Side-chain substitutions in a minibinder against a Roseospira phage protein

The chemical problem at this site was to fit a small helical protein to a surface of mixed character. The target, a phage protein from Roseospira (possibly a single domain of it), presented aromatic and aliphatic side chains on a helix and neighbouring strands, interspersed with acidic groups that are costly to strip of water. The binder was an 86-residue miniprotein. All structures and outcomes below were computed by modelling the complex, and none was measured in an assay.

Target sequence: MGWDDVADALAVTCRDHFGRPVTVQTLDPETGAIGAPYEIVAIFDRPAHPVDAGNSVAVSDSRPCLWLRLADCLVEPESGDRITIDGVPWTVAEKVEDGAGNARLYLHEG

Starting binder sequence: SDVDNLLDFADDAIDMIKKIAKKVGNKELKELFKELEDDLEELKDEVEDLEDDEEDDEELEKIFNKYEQKILEQNAFINFALRQVN

Predicted complex (target, then binder):
């Protein structure tokens, strides 16, 4: 199996194994209207606080991130779009595409 | 050098894949990560063979151009996957 085929199979299989349902709503940038919700399967990575930090609480140095396949989306997500994960609202702050049809969405609360 | 950096990225990816394969219970994922590991080892061997050859610069540039971005993006994904199994 060639490199691209292995990488694609890994992406699909990881999505299915690690992913969870999330709700996407596109923001209309001109009106501020929030579009109709739809579900996709995506991998949500939320850094945990270290539990062995002695007498201090260390904050994770990684932003919350949603990894997804662009083909699963009705409209490719952009900054300002809303993501809901287990009833918790998030806003897309940044999108980084990998050139192979996948993207990481860095999120902020709200 | 750029070649040394590429080999370092491949080594880092291989190390992370081995950690993932130990922790993942899913057989299909283990097999796919092992296939990726084998592809990375094959790439390393190809680069090392070219470093020993008098035609190194041109062929190494072709491999570097073909694989640099793929390895960087794959390392980012592999690191992300490692976080999911920990």
């Amino acid at each position: 199996m060639g490199w691209d085929d292995v990488a694609d199979a890994l992406a699909v299989t990881c999505r299915d194994h690690f992913g969870r349902p999330v709700t996407v709503q596109t923001l209309d940038p001109e009106t501020g209207a929030i579009g109709a919700p739809y579900e996709i399967v995506a991998i949500f990575d939320r850094p945990a606080h270290p539990v062995d930090a002695g007498n201090s609480v260390a904050v994770s140095d990684s932003r919350p991130c949603l990894w997804l396949r662009l083909a699963d989306c009705l409209v490719e997500p952009e900054s300002g779009d809303r993501i809901t994960i287990d009833g918790v609202p998030w806003t897309v702050a940044e999108k980084v595409e990998d050139g192979a049809g996948n993207a990481r969405l860095y999120l902020h609360e709200g | 050098s750029d070649v040394d950096n590429l080999l370092d990225f491949a080594d880092d990816a291989i190390d992370m894949i081995k950690k993932i394969a130990k922790k993942v219970g899913n057989k299909e994922l283990k097999e796919l990560f092992k296939e990726l590991e084998d592809d990375l080892e094959e790439l390393k061997d190809e680069v090392e063979d070219l470093e020993d050859d008098e035609e190194d610069d041109e062929e190494l540039e072709k491999i570097f151009n073909k694989y640099e971005q793929k390895i960087l993006e794959q390392n980012a994904f592999i690191n992300f996957a490692l976080r999911q199994v920990n």

In the starting model, the binder's second helix lay along the target helix running from W3 to F18. Its third helix ran from target W3 across to the strands bearing I43, D45 and W67. Each round applied substitutions to the running best, initially this starting design, and compared the variant with it.

Round 1. E73S shortened a glutamate on the binder's third helix that had rested against D98 in a target loop. Against the target, the E73S form was predicted to perform worse than the running best, and it was not kept. The serine only grazed D98, and binder N26 lost its contact with target H17. Removing an acid from beside another acid might have been expected to help, and these small contact changes did not clearly explain the decline.

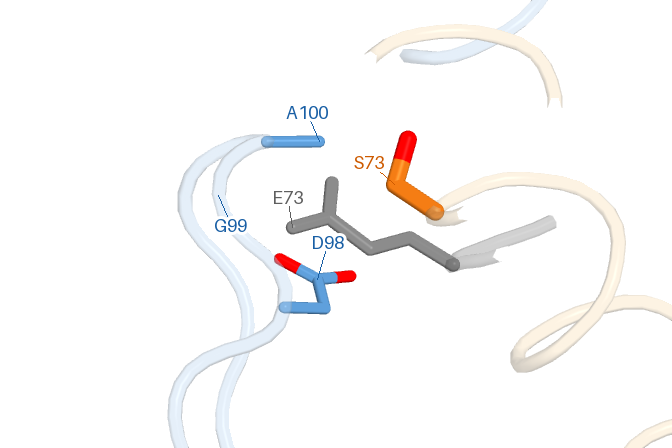
E73S near target D98, G99 and A100, with the old side chain in gray, the new one in orange and target residues in blue. These views use one predicted model apiece and draw its polar contacts as dashes; a bond that most other predictions lack is treated as absent in the text.

Round 2. L32E/Q74R introduced charges on the second and third helices. Binder L32 had lain against target A9, L10 and T13, and Q74 against target W3. The L32E/Q74R form was predicted to grip the target far less tightly and was discarded. No reliable bound arrangement emerged, so new contacts could not be assigned. Either charge may have been unwelcome against this largely nonpolar helix face, but their effects could not be separated.

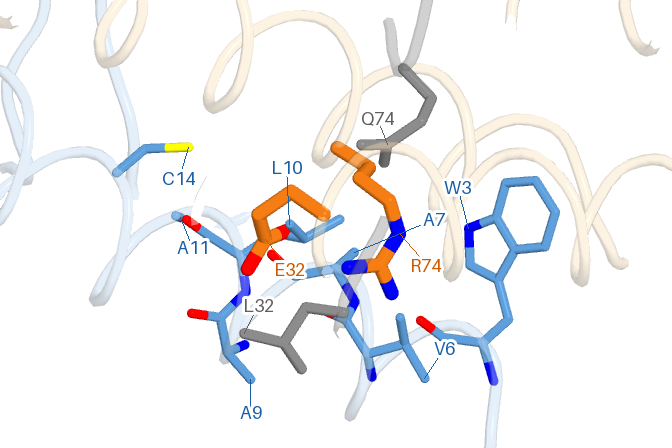
L32E/Q74R laid onto the earlier design's pose, with target W3, V6, A7, A9 and L10.

Round 3. E28R/E73A replaced two binder glutamates, one on the second helix touching target T13 and the other beside target D98. The variant brought no predicted gain or loss, and the running best stood. R28 still lay against T13, A73 scarcely reached D98, and binder F77 picked up target A11. Unless the two effects cancelled, neither glutamate was essential, which suggested that the decline in round 1 was not simply due to losing the acid.

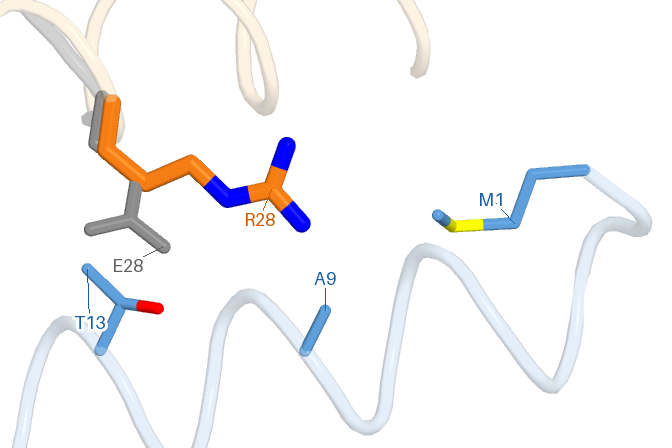
E28R with target M1, A9 and T13.

Round 4. L29P/E73Q altered a leucine early in the second helix, which had nestled among target T13, C14, H17 and F18, and the glutamate next to target D98. With this pair, the binder's predicted affinity fell sharply, and the variant was set aside. The model gave no dependable placement of the binder. Proline was the likelier cause, since it lacks leucine's reach and the backbone NH used in helical hydrogen bonding, although it was not tested alone.

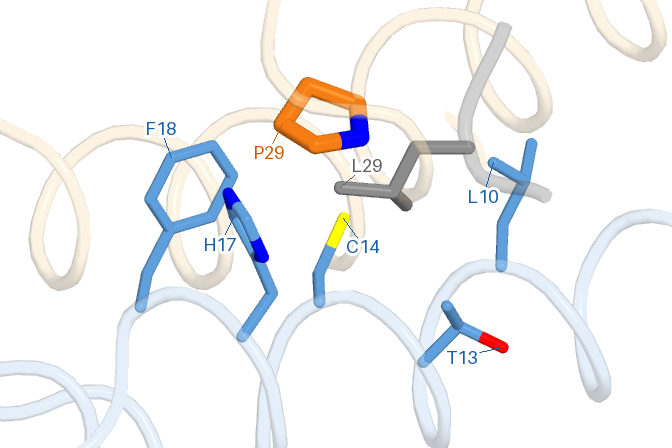
L29P laid onto the earlier design's pose, with target L10, T13, C14, H17 and F18.

Round 5. Y67G removed a third-helix side chain that had packed against the indole of target W3. Predicted binding with Y67G worsened greatly, and the tyrosine was retained. The complex could no longer be modelled with confidence. Glycine offers nothing to cover a tryptophan and also destabilizes helices, so both the interface and the binder's own fold may have suffered.

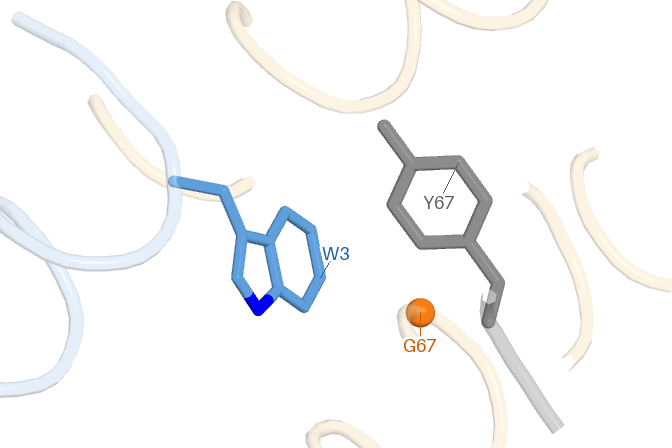
Y67G with target W3.

Round 6. V47I added a methylene group to a second-helix residue that had no persistent contact with the target. The substitution was annotated as affinity-enhancing in the prediction, and V47I became the running best. The isoleucine likewise stayed clear of the target, while binder L36 lost its contact with target L10. The contacts did not account for the gain. Better packing within the binder was one possibility, as isoleucine is larger and somewhat better suited to a helix than valine.

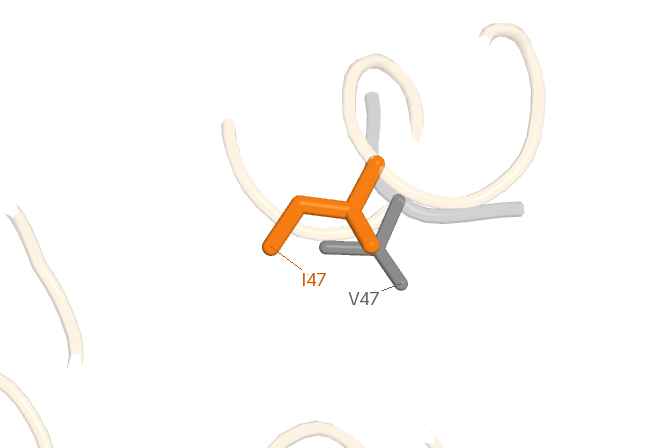
V47I, with no target residue close enough to be drawn.

Round 7. A21K/A81L enlarged alanines on the first and third helices, neither of which had been in steady contact with the target. Against the target, the A21K/A81L form was predicted to perform better than the running best, and both substitutions were carried forward. K21 remained off the interface, whereas L81 reached target C14 and F18. Binder F80 gained contact with target C65 and R83 packed against target D45, while F33 relinquished target C14 and F77 relinquished target L10. Leucine plausibly filled a nonpolar space that alanine had left open, but a contribution from the lysine could not be excluded.

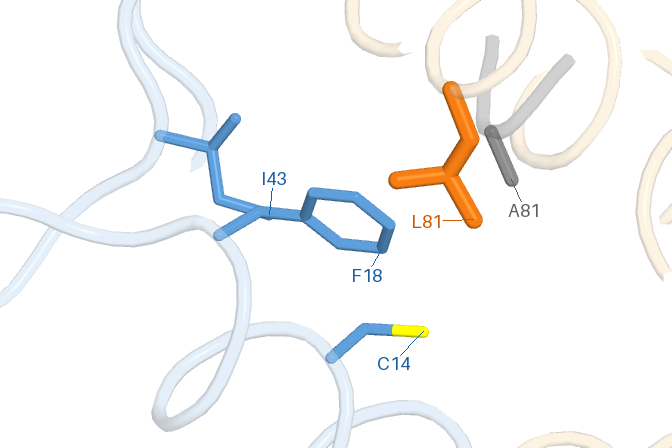
A81L with target C14, F18 and I43.

Round 8. F77N put a small amide in place of a third-helix phenyl ring that had bridged target C14 and W67. The F77N form was predicted to hold the target much less tightly and was not adopted. No trustworthy pose was obtained. The ring had spanned the junction between the target's helix and strands, and asparagine was probably both too short and too polar to cover that surface.

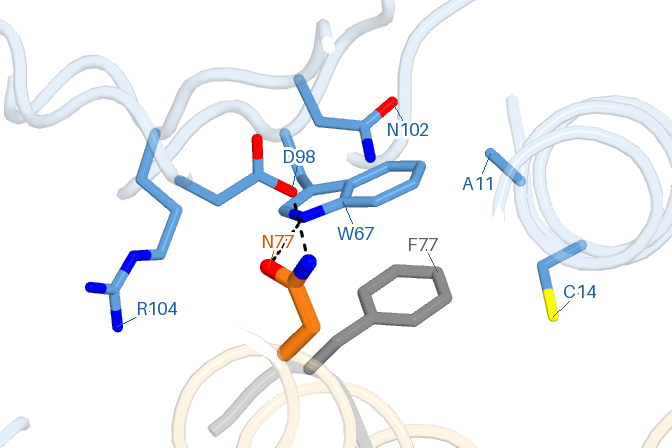
F77N with target A11, C14, W67, D98, N102 and R104.

Round 9. F33E/E35F exchanged aromatic and acidic character between two positions on the second helix. Binder F33 had touched target L10, and E35 had touched target V6. The variant was dropped, as it was predicted to bind far worse. Its position on the target was left uncertain. Although the overall composition was unchanged, the exchange probably turned a carboxylate toward L10 and the binder's own nonpolar interior. The phenylalanine at position 35 could also have contributed to the loss.

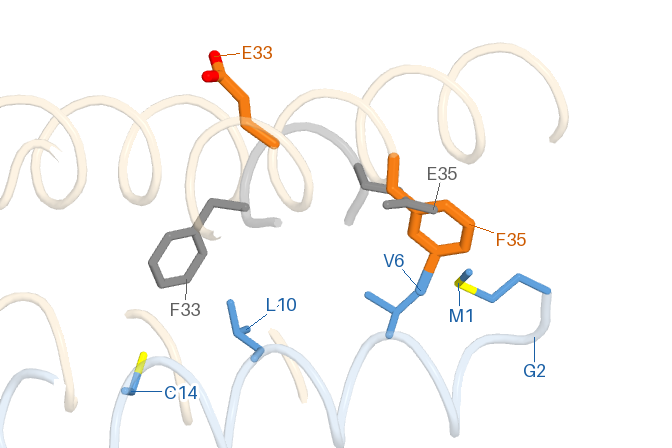
F33E/E35F with target M1, G2, V6, L10 and C14.

Round 10. Q74M replaced the third-helix glutamine lying against target W3 with a nonpolar side chain of similar length. When the binder carried Q74M, its predicted affinity rose, and this variant became the running best. M74 kept the contact with W3 and extended to target A7 and L10, while binder I71 drew back from W3. A flexible thioether can follow such a surface without burying polar groups that need hydrogen-bond partners, which probably explained the gain. That reading was also consistent with the result for the arginine-containing pair in round 2.

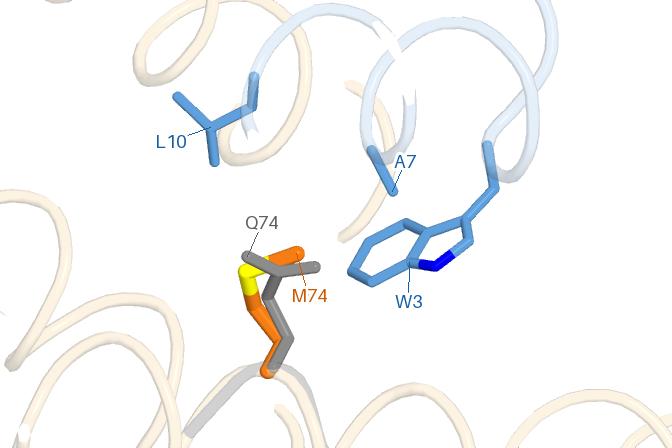
Q74M with target W3, A7 and L10.

Round 11. I71T/R83K changed two residues on the third helix. Binder I71 had only brushed target W3, while R83 had packed against target D45, formed a salt bridge with it and donated a hydrogen bond to target S62. Predicted binding with I71T/R83K worsened greatly, and the pair was rejected. T71 remained marginal to W3, and K83 hardly touched D45, with both polar interactions gone. Binder M74 lost target L10 as F77 gained it. The lost salt bridge was conspicuous, but threonine may instead have loosened the binder's internal packing, so neither substitution could be singled out.

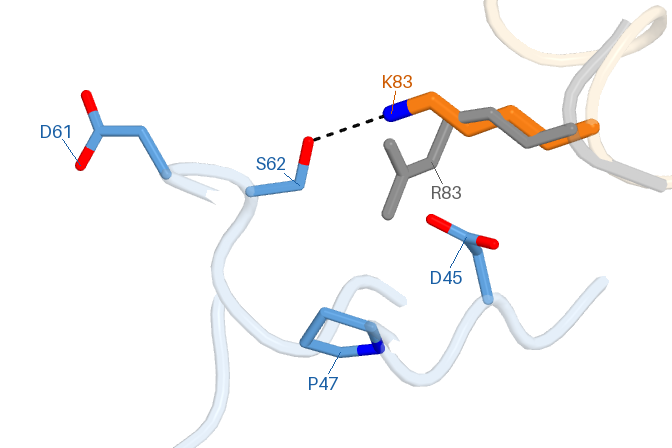
R83K with target D45, P47, D61 and S62.

Round 12. I20L/F77L placed leucine at a first-helix position with no steady target contact and at the position whose ring had covered target C14 and W67. The pair was annotated as strongly affinity-reducing in the prediction and was not kept. L20 stayed away from the target, and L77 reached W67 but not C14. Binder L29 also lost C14 and M74 lost target A7 and L10, although I71 regained target W3. Contacts thus thinned along the target helix, perhaps because either substitution altered how the binder's helices sat.

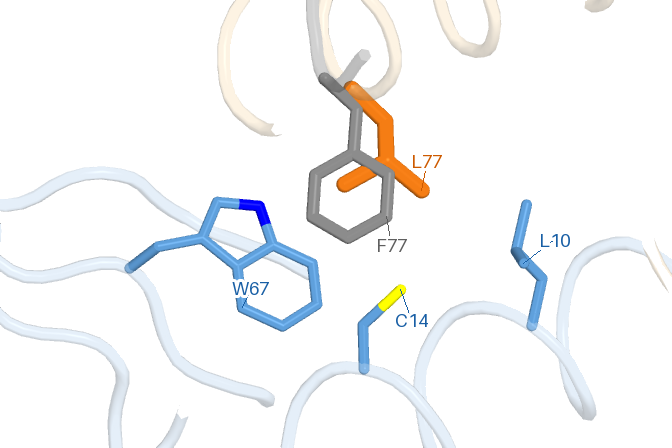
F77L, from the I20L/F77L variant, with target L10, C14 and W67.

Round 13. F77L was applied alone, again replacing the ring that lay against target C14 and W67. Against the target, the F77L form was predicted to perform worse than the running best, so the phenylalanine stayed. L77 touched target L10 and W67 but missed C14, and binder M74 again lost target A7 and L10. Hydrophobicity alone appeared insufficient here: leucine preserved a plausible complex where asparagine had not, but lacked the ring's broad, flat surface. The steeper fall in round 12 suggested that I20L had added a penalty of its own.

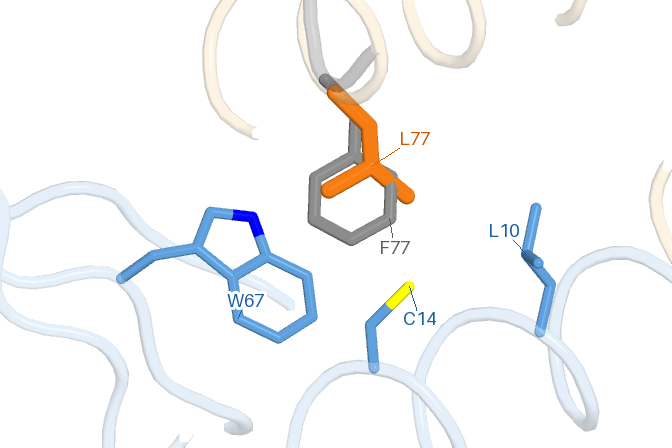
F77L with target L10, C14 and W67.

Round 14. F77L/R83K replaced both the ring against target C14 and W67 and the arginine engaging target D45 and S62. The F77L/R83K form was predicted to grip the target less tightly and was discarded. L77 again met L10 and W67, and K83 kept the packing and salt bridge with D45 but not the hydrogen bond to S62. Binder Y67 lost target W3, M74 lost target A7 and L10, and L32 gained target V6. The outcome resembled that of F77L alone, implying that lysine added little further cost.

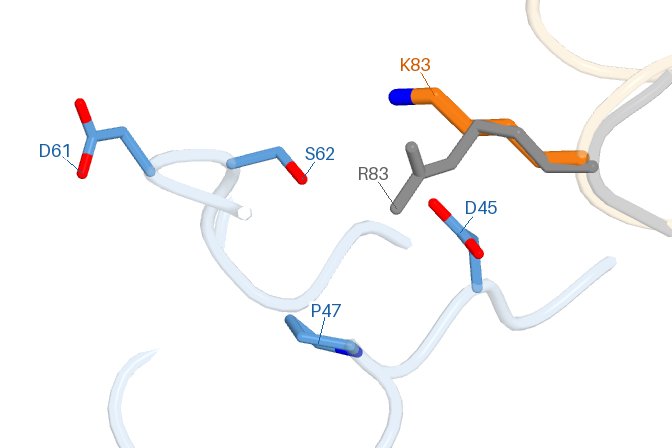
R83K, from the F77L/R83K variant, with target D45, P47, D61 and S62.

Round 15. F80N substituted a third-helix phenylalanine that had lain across target I43, D45, C65 and W67. The F80N variant was predicted to bind far worse and was dropped. The asparagine made only glancing contact with target D45 and R104. Its short polar side chain left I43, C65 and W67 without their partner, and the loss of this nonpolar cover over the strands was the likely cause.

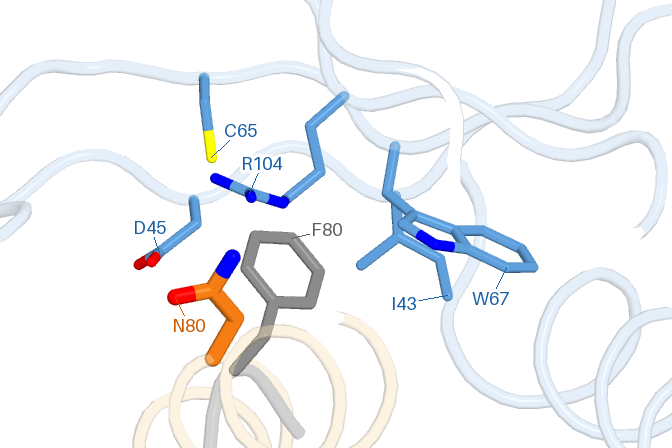
F80N with target I43, D45, C65, W67 and R104.

Round 16. L40R introduced a long, charged side chain where a second-helix leucine had touched target W3. With L40R in place, the binder's predicted affinity fell, and the leucine was kept. R40 still lay against W3, but binder L36 and M74 lost that tryptophan while binder L43 and I71 gained it. Binder E28 also lost a hydrogen bond to target T13. Arginine can stack on an indole, but here it appeared to rearrange the surrounding nonpolar side chains into a less favorable fit.

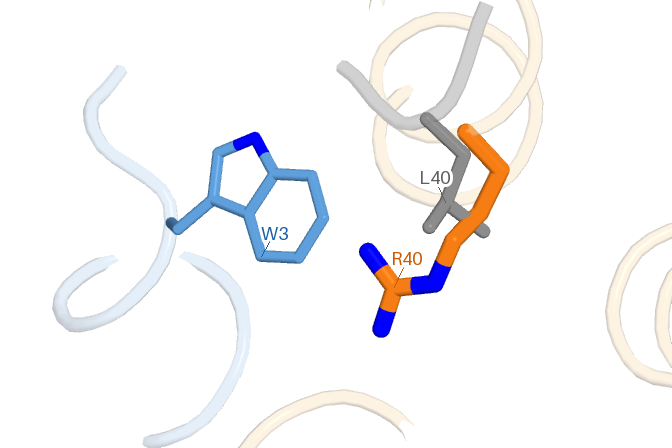
L40R with target W3.

Round 17. E73D/R83K conserved both charges while shortening the binder residue beside target D98 and the one engaging target D45 and S62. Predicted binding with E73D/R83K held about level, and the running best was unchanged. D73 still touched D98, and binder F77 gained target A11. K83 packed against D45 without the salt bridge or the hydrogen bond to S62. Barring compensation by the aspartate, those polar interactions appeared dispensable, which pointed to I71T, alone or in combination, as the likelier source of the loss in round 11.

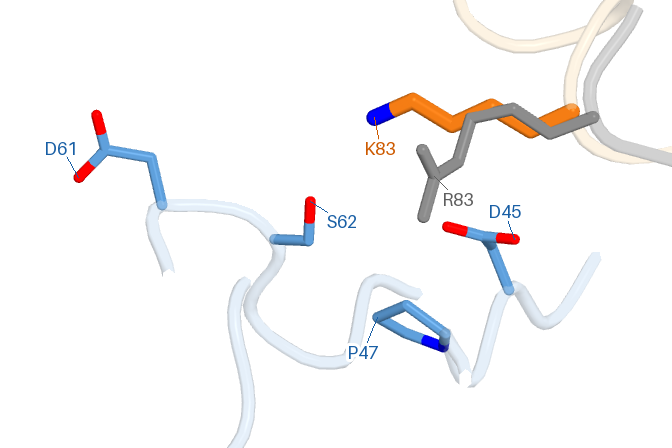
R83K, from the E73D/R83K variant, with target D45, P47, D61 and S62.

The best design overall was the running best from round 10, which carried A21K/V47I/Q74M/A81L. It was predicted to bind far better than the starting design, and its interface was modelled with confidence.

Final binder sequence: SDVDNLLDFADDAIDMIKKIKKKVGNKELKELFKELEDDLEELKDEIEDLEDDEEDDEELEKIFNKYEQKILEMNAFINFLLRQVN

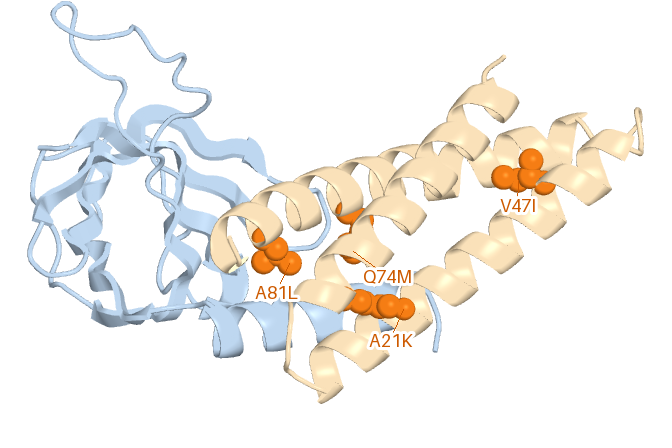
The final complex, with the target in pale blue, the binder in pale orange and the side chains that differ from the start as orange spheres.

Taken together, the predictions favored continuous nonpolar cover of the target's helix and adjoining strands. Around target W3, they favored binder Y67, leucine rather than arginine at position 40, and methionine at position 74, which also reached target A7 and L10. Toward the strands, they favored large rings: binder F77 over target C14 and W67, where even leucine fell short, and binder F80 over target I43, C65 and W67. Binder L29, L32, F33 and L81 completed the cover from target A9 to F18, although the evidence for each came only from paired substitutions.

The polar positions appeared more permissive. Arginine at binder position 28, alanine or aspartate at 73 and lysine at 83 were each tolerated within a pair, though serine at 73 was unfavorable. Positions with little or no target contact also mattered, with isoleucine favored at 47 and probably best retained at 20 and 71. The predictions argued against charges or small polar groups on the nonpolar face, glycine or proline in the contacting helices, and smaller side chains in place of the aromatic rings.